Antibody variants against an IRF tryptophan pentad repeat protein

The target is an IRF tryptophan pentad repeat domain-containing protein: MSGSSGNGKLRQWLIEQVDTGKYPGLVWEDRERTVFHIPWKHAGKQDYNRDEDAALFKAWALFKGKYREGIDKPDPPTWKTRLRCALNKSSDFEELVGRSQLDVSEPFKVYRVIPDGTKREICIYIYIYIYIYIYIYKLR

The starting binder is an antibody Fv: VH: QVQLVQSGAEVKKPGASVKVSCKASGYTFTRYPIHWVRQAPGQGLEWMGRISPYSGNAKYAPRLQDRVTMTRDTSTSTVYMELSSLRSEDTAVYYCARFWTPKDVYWGQGTTVTVSS VL: DVVMTQSPLSLPVTLGQPASISCKSSQSLQDRSGYSSLNWFQQRPGQSPRRLIYEASKLDSGVPDRFSGSGSGTDFTLKISRVEAEDVGVYYCMQYYGRLYTFGQGTRLEIK

Predicted structure:
Amino acid sequence: MSGSSGNGKLRQWLIEQVDTGKYPGLVWEDRERTVFHIPWKHAGKQDYNRDEDAALFKAWALFKGKYREGIDKPDPPTWKTRLRCALNKSSDFEELVGRSQLDVSEPFKVYRVIPDGTKREICIYIYIYIYIYIYIYKLR
Amino acid sequence: QVQLVQSGAEVKKPGASVKVSCKASGYTFTRYPIHWVRQAPGQGLEWMGRISPYSGNAKYAPRLQDRVTMTRDTSTSTVYMELSSLRSEDTAVYYCARFWTPKDVYWGQGTTVTVSS
Amino acid sequence: DVVMTQSPLSLPVTLGQPASISCKSSQSLQDRSGYSSLNWFQQRPGQSPRRLIYEASKLDSGVPDRFSGSGSGTDFTLKISRVEAEDVGVYYCMQYYGRLYTFGQGTRLEIK
């Protein structure tokens, strides 16, 4: 059972997928495993291969129970959108937009994994700061 | 091994245009953007923009976007930077570079462009 | 546009002494994990620039450990613990937080 805050299923699952090396282009950038690349080819590209380029997105849909092999109609755009939304909502991953390369032959996004302690610590500091500010304001 | 080899020095008159080439080798040309950076004599580095060798789309620094055009030729693995309406302050060394952080940064050897009347 | 401001612009240093170069950005370069998208480059006379530091504090491969980077958000510092003759040159910070990159004006390091 994952003990991480935020989207614990996405955090553990996605890190495991990067660790396995199972998906071409889904790789750690650094030895410390803090930054990874995630392939992000658009389905309309001439060299798009659904079995390869949508594989990670399909795996997420399968893991979440949103797609059942052999029962549901394949829908790669929806699979990709679900993972994009999960990443956008996640407090565990941040896209490094200045380093993402979407307009290249093998497009990818770059994400940093936010440490659980750092996220928890930041939230605590923000909460305390807001609380102190409100307290001071109310006493005036 | 990754190399970026630029065209030779150019001397131009004010109002003319210059087109500098940068030939890439040692990697898959379409996988990484190429950036252009210039440096006037005794001055600092100025980022001019980047081009995707895959699509040919470019992004330019706002100060230069009216005068700079970047293009590429995938058959020769070459990018081009063209600067129009040249002024004396455009006298500079022009570099192409591949800025992939954190792993590798590669620079061309530089191309001197001199604008004089 | 993110403006990068370096100080000092000229830095004479005695051999063997430390040097410190400041770089400020007009906007935060920091991500939620606390890392900042800032490079330091060195340009020796007559050469193309060379990256020394990435992510504000990470030493690039082959760069001597007398170089170090620190800072986060908007305030950054490059330090040389003991200046050597080969350190003469101009040092630039560069932000890559967004899709448009910008350099600082440069700091010329000279041996007095």
């Amino acid at each position: 059972m994952s003990g991480s805050s935020g989207n614990g299923k996405l955090r553990q699952w996605l890190i495991e997928q990067v660790d396995t090396g199972k998906y071409p282009g889904l790789v750690w950038e650094d030895r410390e495993r803090t930054v990874f690349h995630i392939p992000w080819k658009h389905a309309g590209k001439q060299d798009y291969n659904r079995d390869e380029d949508a594989a990670l997105f399909k795996a997420w849909a399968l893991f979440k129970g949103k797609y059942r092999e052999g029962i549901d109609k394949p829908d790669p755009p929806t699979w990709k959108t679900r993972l994009r939304c999960a990443l956008n909502k996640s407090s565990d991953f941040e896209e490094l937009v200045g380093r993402s390369q979407l307009d290249v032959s093998e497009p990818f996004k770059v994400y940093r994994v936010i440490p659980d302690g750092t996220k928890r610590e930041i939230c605590i500091y923000i909460y305390i700061y807001i609380y102190i500010y409100i307290y001071i304001y109310k006493l005036r | 091994q990754v190399q970026l080899v630029q065209s030779g020095a150019e001397v131009k008159k004010p109002g003319a245009s210059v087109k500098v080439s940068c030939k890439a080798s040692g990697y898959t040309f379409t996988r990484y953007p190429i950036h252009w950076v210039r440096q006037a004599p005794g001055q600092g580095l100025e980022w001019m923009g980047r081009i995707s060798p895959y699509s040919g789309n470019a992004k330019y620094a706002p100060r230069l976007q009216d005068r700079v055009t970047m293009t590429r030729d995938t058959s020769t693995s070459t990018v081009y930077m063209e600067l129009s309406s040249l002024r004396s302050e455009d006298t500079a060394v022009y570099y192409c570079a591949r800025f992939w952080t954190p792993k590798d940064v590669y620079w061309g050897q530089g191309t001197t462009v001199t604008v004089s009347s | 546009d993110v403006v990068m401001t370096q100080s000092p612009l000229s830095l004479p240093v005695t051999l063997g002494q430390p040097a410190s170069i400041s770089c400020k950005s007009s906007q935060s370069l920091q991500d939620r994990s606390g890392y900042s998208s800032l490079n330091w480059f060195q340009q020796r006379p007559g050469q193309s620039p060379r990256r020394l530091i990435y992510e504000a504090s990470k030493l690039d491969s082959g760069v001597p450990d007398r170089f170090s980077g620190s800072g986060s958000g908007t305030d950054f510092t490059l330090k040389i613990s003991r200046v050597e003759a080969e350190d003469v040159g101009v040092y630039y910070c560069m932000q890559y937080y967004g899709r448009l990159y910008t350099f600082g004006q440069g700091t010329r390091l000279e041996i007095k």

Heavy and light chain residues carry the prefixes H: and L:, and target residues have none. Numbering runs sequentially along each chain, without an antibody numbering scheme.

The site is a patchwork of strands and loops. The heavy chain mainly meets a loop bearing Q101, D103, V104 and S105, while the light chain faces a charged surface around E94, R99 and R112. All structures here are predicted, and each swap's effect is inferred from computation rather than measured. Every design is built on the best one so far, the incumbent, and compared with it.

What does H:S55K do to a CDR-H2 serine that hydrogen bonds to D103? The swap is predicted to be harmful, and the serine stays. Lysine only grazes D103, and nearby H:S52 loses its bond to that residue's backbone. Despite the complementary charge, lysine is probably too long for a spot that a short hydroxyl reaches comfortably.

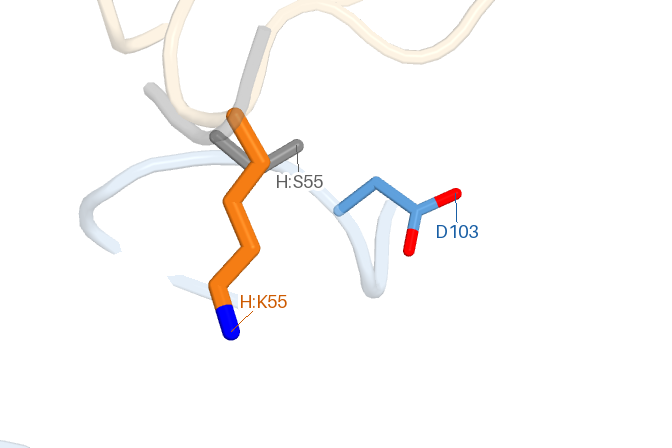
H:S55K beside D103, with the old side chain in gray, the new one in orange and the target in blue. Throughout, dashed lines are the polar contacts of just the one model drawn; the text follows the consensus of the predictions, so the two can differ.

How about L:Y97K in CDR-L3, where the tyrosine shares a backbone-to-backbone hydrogen bond with G98? This is expected to help, and the design becomes the incumbent. The lysine makes only glancing contact with E94, V97 and G98, and H:N57 loses a hydrogen bond to D103. These contacts do not explain the gain, though a positive charge near E94 may contribute.

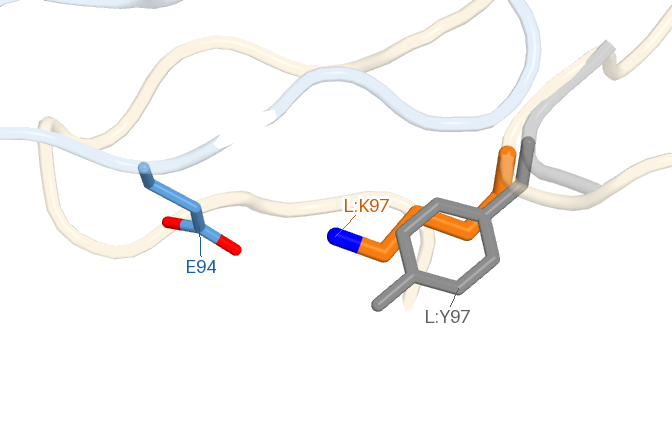
L:Y97K with target residue E94.

In the new incumbent, H:W100 of CDR-H3 just brushes R99 and Q101. What follows from H:W100P? It is predicted to be harmless but no better, so it is not kept. Proline retains a light touch on Q101. The large ring apparently contributes little in this design.

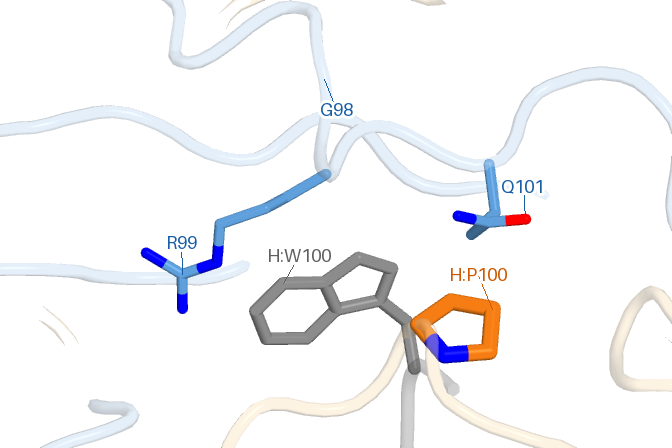
H:W100P with target residues G98, R99 and Q101.

What happens with L:Y96G, at a CDR-L3 tyrosine that rests against R99? The change is computed to be unfavorable. Glycine makes no lasting target contact, and three other pairs separate: H:P33 and V104, L:D31 and L96, and L:R32 and I114. Aromatic rings stack well against arginine, and the scattered losses suggest that this one also helps seat both chains.

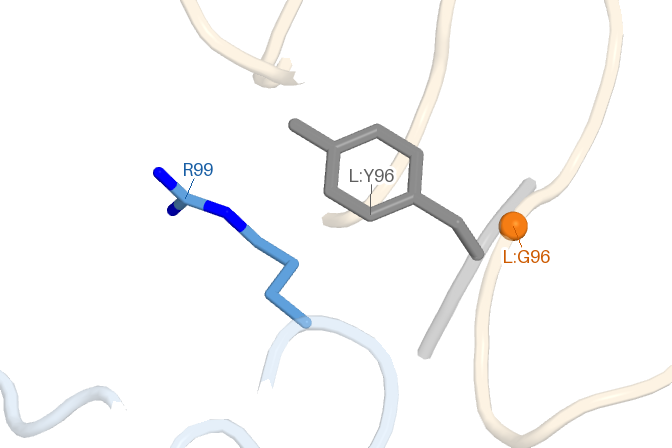
L:Y96G with target residue R99.

Further along that loop, L:Y101 hydrogen bonds to the backbone of G98. How does L:Y101R fare? The computed effect is neutral, and the incumbent stands. Arginine also bonds to the G98 backbone, so making that bond may matter more than which side chain supplies it.

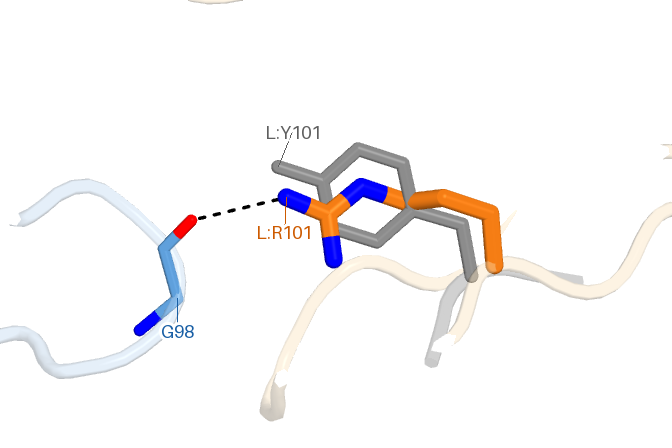
L:Y101R with target residue G98.

What about H:S52Y, where the CDR-H2 serine lies against D103 and bonds to its backbone? The swap is expected to hurt. Tyrosine still touches D103 but loses the hydrogen bond, and H:P33 parts from V104, although H:N57 regains its bond to D103. The ring is likely too bulky to let the target loop settle as before.

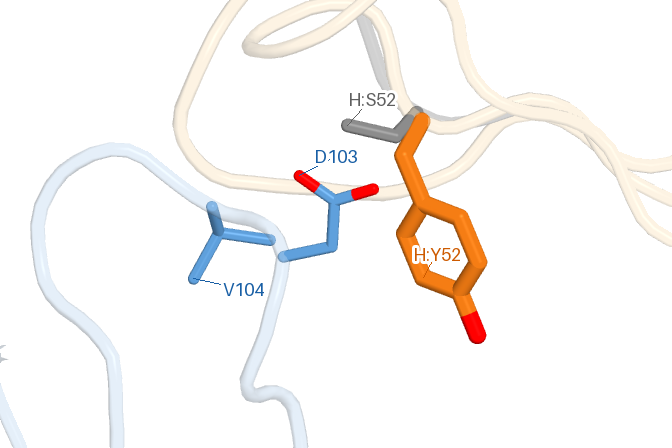
H:S52Y with target residues D103 and V104.

In CDR-L1, L:R32 forms a salt bridge with E94, hydrogen bonds to the F93 backbone and leans on I114, while its own backbone bonds to E94. What comes of L:R32N? It is predicted to be harmful, so arginine remains. Asparagine keeps the backbone bond and packing with E94 but gives up the rest, even as H:N57 recovers its D103 bond. A short, neutral amide seems to lack the necessary reach and charge.

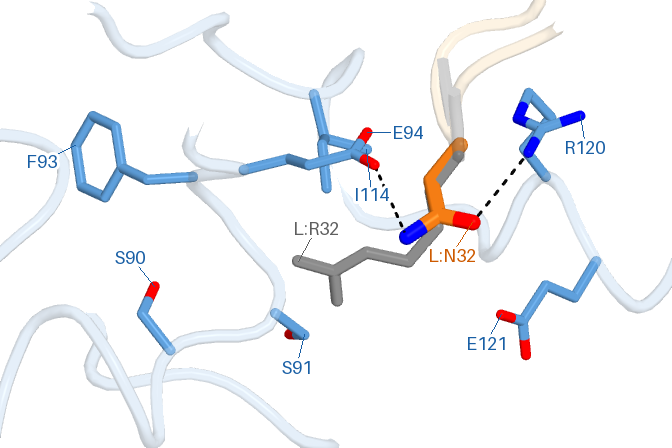
L:R32N among target residues including F93, E94 and I114.

How does the interface respond to H:P33L, at a CDR-H1 proline nestled against Q101 and V104? The swap is computed to be favorable and joins L:Y97K in the incumbent. Leucine keeps both contacts and adds a hydrogen bond from its backbone to Q101, while L:D31 slips off L96. Proline has no backbone NH to donate, so the gain may come from restoring that group as much as from the leucine side chain.

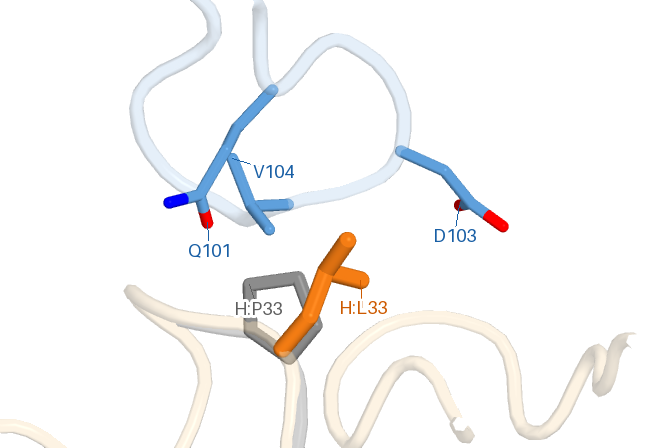
H:P33L with target residues Q101, D103 and V104.

L:E55 in CDR-L2 forms salt bridges with both R99 and R112. What does L:E55K do? It is predicted to be severely harmful. The variant cannot be placed reliably on the target, so its contacts are unknown. The likely cause is repulsion, with a positive charge now facing two arginines.

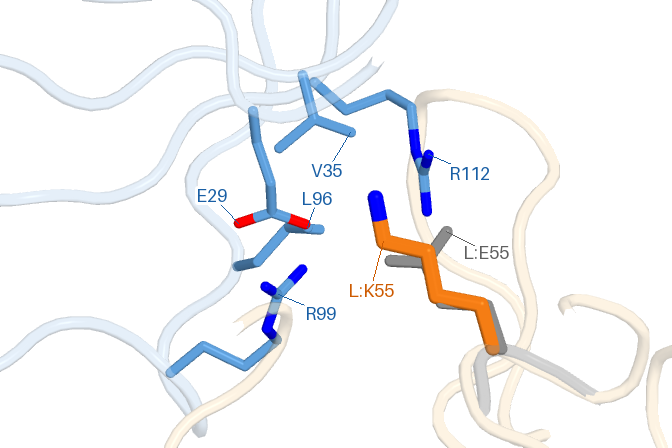
L:E55K laid onto the earlier design's pose, with target residues including E29, R99 and R112.

And L:E55G, which removes the side chain bridging those arginines? This is expected to hurt too, though less, and glutamate stays. Glycine has no stable contact with the target, while L:Y35 picks up one with L96. Taken together, the two swaps suggest that the salt bridges are valuable in themselves and that reversing the charge adds a further penalty.

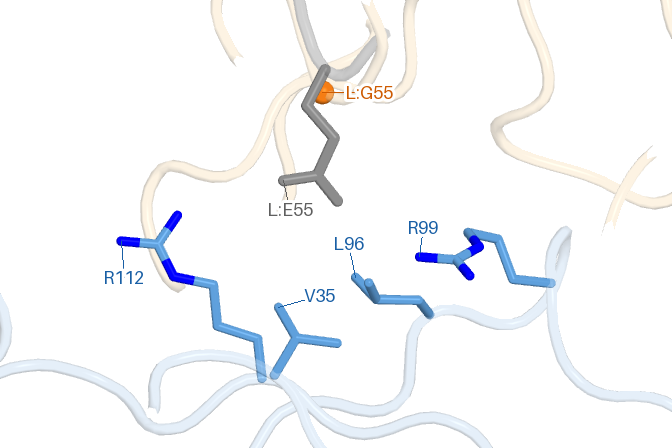
L:E55G with target residues V35, L96, R99 and R112.

What does L:R32Y bring in place of the arginine that engages F93, E94 and I114? The result is computed to be unfavorable. Tyrosine keeps the backbone bond to E94 and lies against E94, I114 and now I122, but the salt bridge and F93 bond are gone. Asparagine loses those same two interactions, which suggests that added packing cannot replace arginine's polar tip.

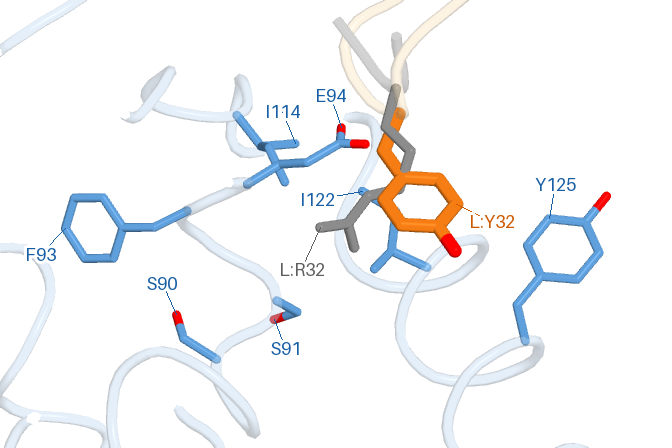
L:R32Y among target residues including F93, E94, I114 and I122.

L:G98 in CDR-L3 only skims the target's own G98. Does L:G98Q change anything? It is expected neither to help nor to hurt, and is left behind. Glutamine makes the same faint contact, presumably because its side chain finds no partner.

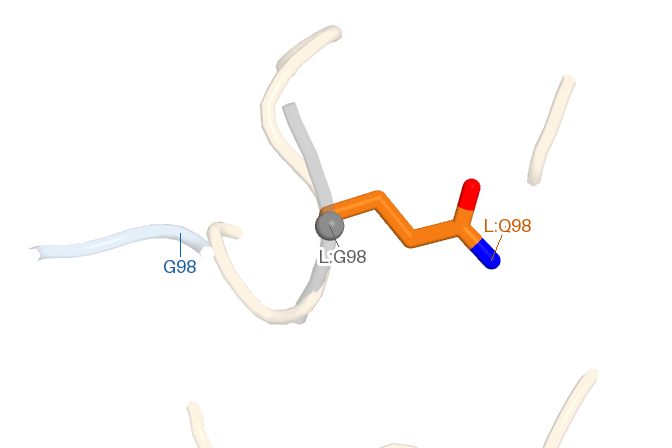
L:G98Q with target residue G98.

What of H:T30Q, at a CDR-H1 threonine that hydrogen bonds to S105 through both backbone and side chain? This one is predicted to be harmless, without displacing the incumbent. The side-chain bond disappears while the backbone bonds persist, so the main chain probably does most of the work here.

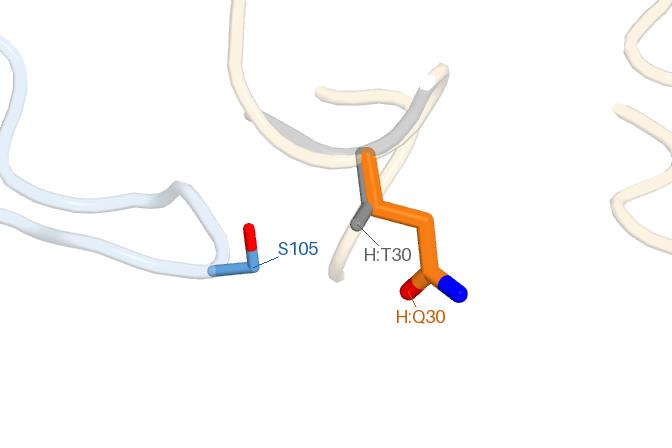
H:T30Q with target residue S105.

How does L:S33A play out, where a CDR-L1 serine sits against R112? The swap is predicted to be helpful and is carried forward. Alanine keeps the R112 contact and also meets I114 and P115. A methyl group plausibly suits these nonpolar neighbors better than a hydroxyl, which is costly to bury without a partner.

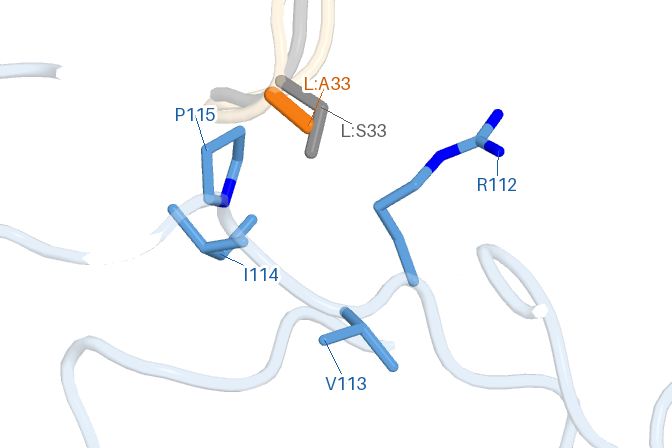
L:S33A with target residues R112, V113, I114 and P115.

H:Y54 in CDR-H2 now hydrogen bonds to K45 and covers D103, V104 and S105. What is the effect of H:Y54L? It is computed to be neutral, so tyrosine stays. Leucine touches only D103 and V104, H:S52 gains a hydrogen bond to D103, and L:A33 loses contact with P115. The retained packing and the new bond may balance the losses.

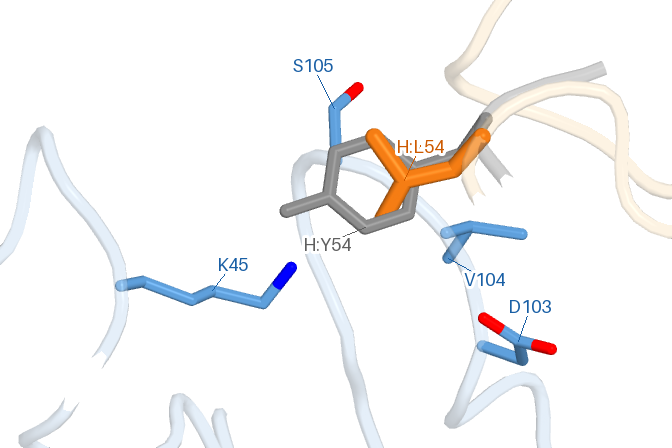
H:Y54L with target residues K45, D103, V104 and S105.

The best design overall is H:P33L + L:S33A + L:Y97K: VH: QVQLVQSGAEVKKPGASVKVSCKASGYTFTRYLIHWVRQAPGQGLEWMGRISPYSGNAKYAPRLQDRVTMTRDTSTSTVYMELSSLRSEDTAVYYCARFWTPKDVYWGQGTTVTVSS VL: DVVMTQSPLSLPVTLGQPASISCKSSQSLQDRAGYSSLNWFQQRPGQSPRRLIYEASKLDSGVPDRFSGSGSGTDFTLKISRVEAEDVGVYYCMQYKGRLYTFGQGTRLEIK

It is computed to be far more favorable than the start, and its interface is modelled with confidence. In this model L:K97 forms a salt bridge with E94, which lends support to a charge-based explanation for that swap.

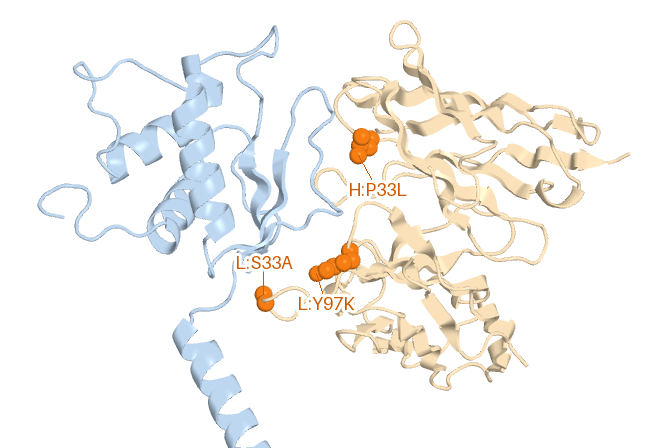
The whole final complex, with the target in pale blue, the binder in pale orange and the side chains that differ from the start as orange spheres.

What does this target want from a binder? On the light chain, the predictions favor matched charges: glutamate at L:55 for R99 and R112, and arginine at L:32 with lysine at L:97 for E94. They also favor tyrosine at L:96 against R99 and a small nonpolar residue at L:33 beside I114 and P115. On the heavy chain, they favor short hydrogen-bonding serines at H:52 and H:55 around D103, and a residue such as leucine at H:33 that can pack against V104 while offering its backbone to Q101.

H:30, H:54, H:100, L:98 and L:101 each tolerate the one alternative tried. The predictions argue against putting large side chains at H:52 or H:55, stripping the ring from L:96, or replacing the arginine at L:32 with a neutral residue. They also disfavor losing the acid at L:55, and most of all putting a positive charge in its place.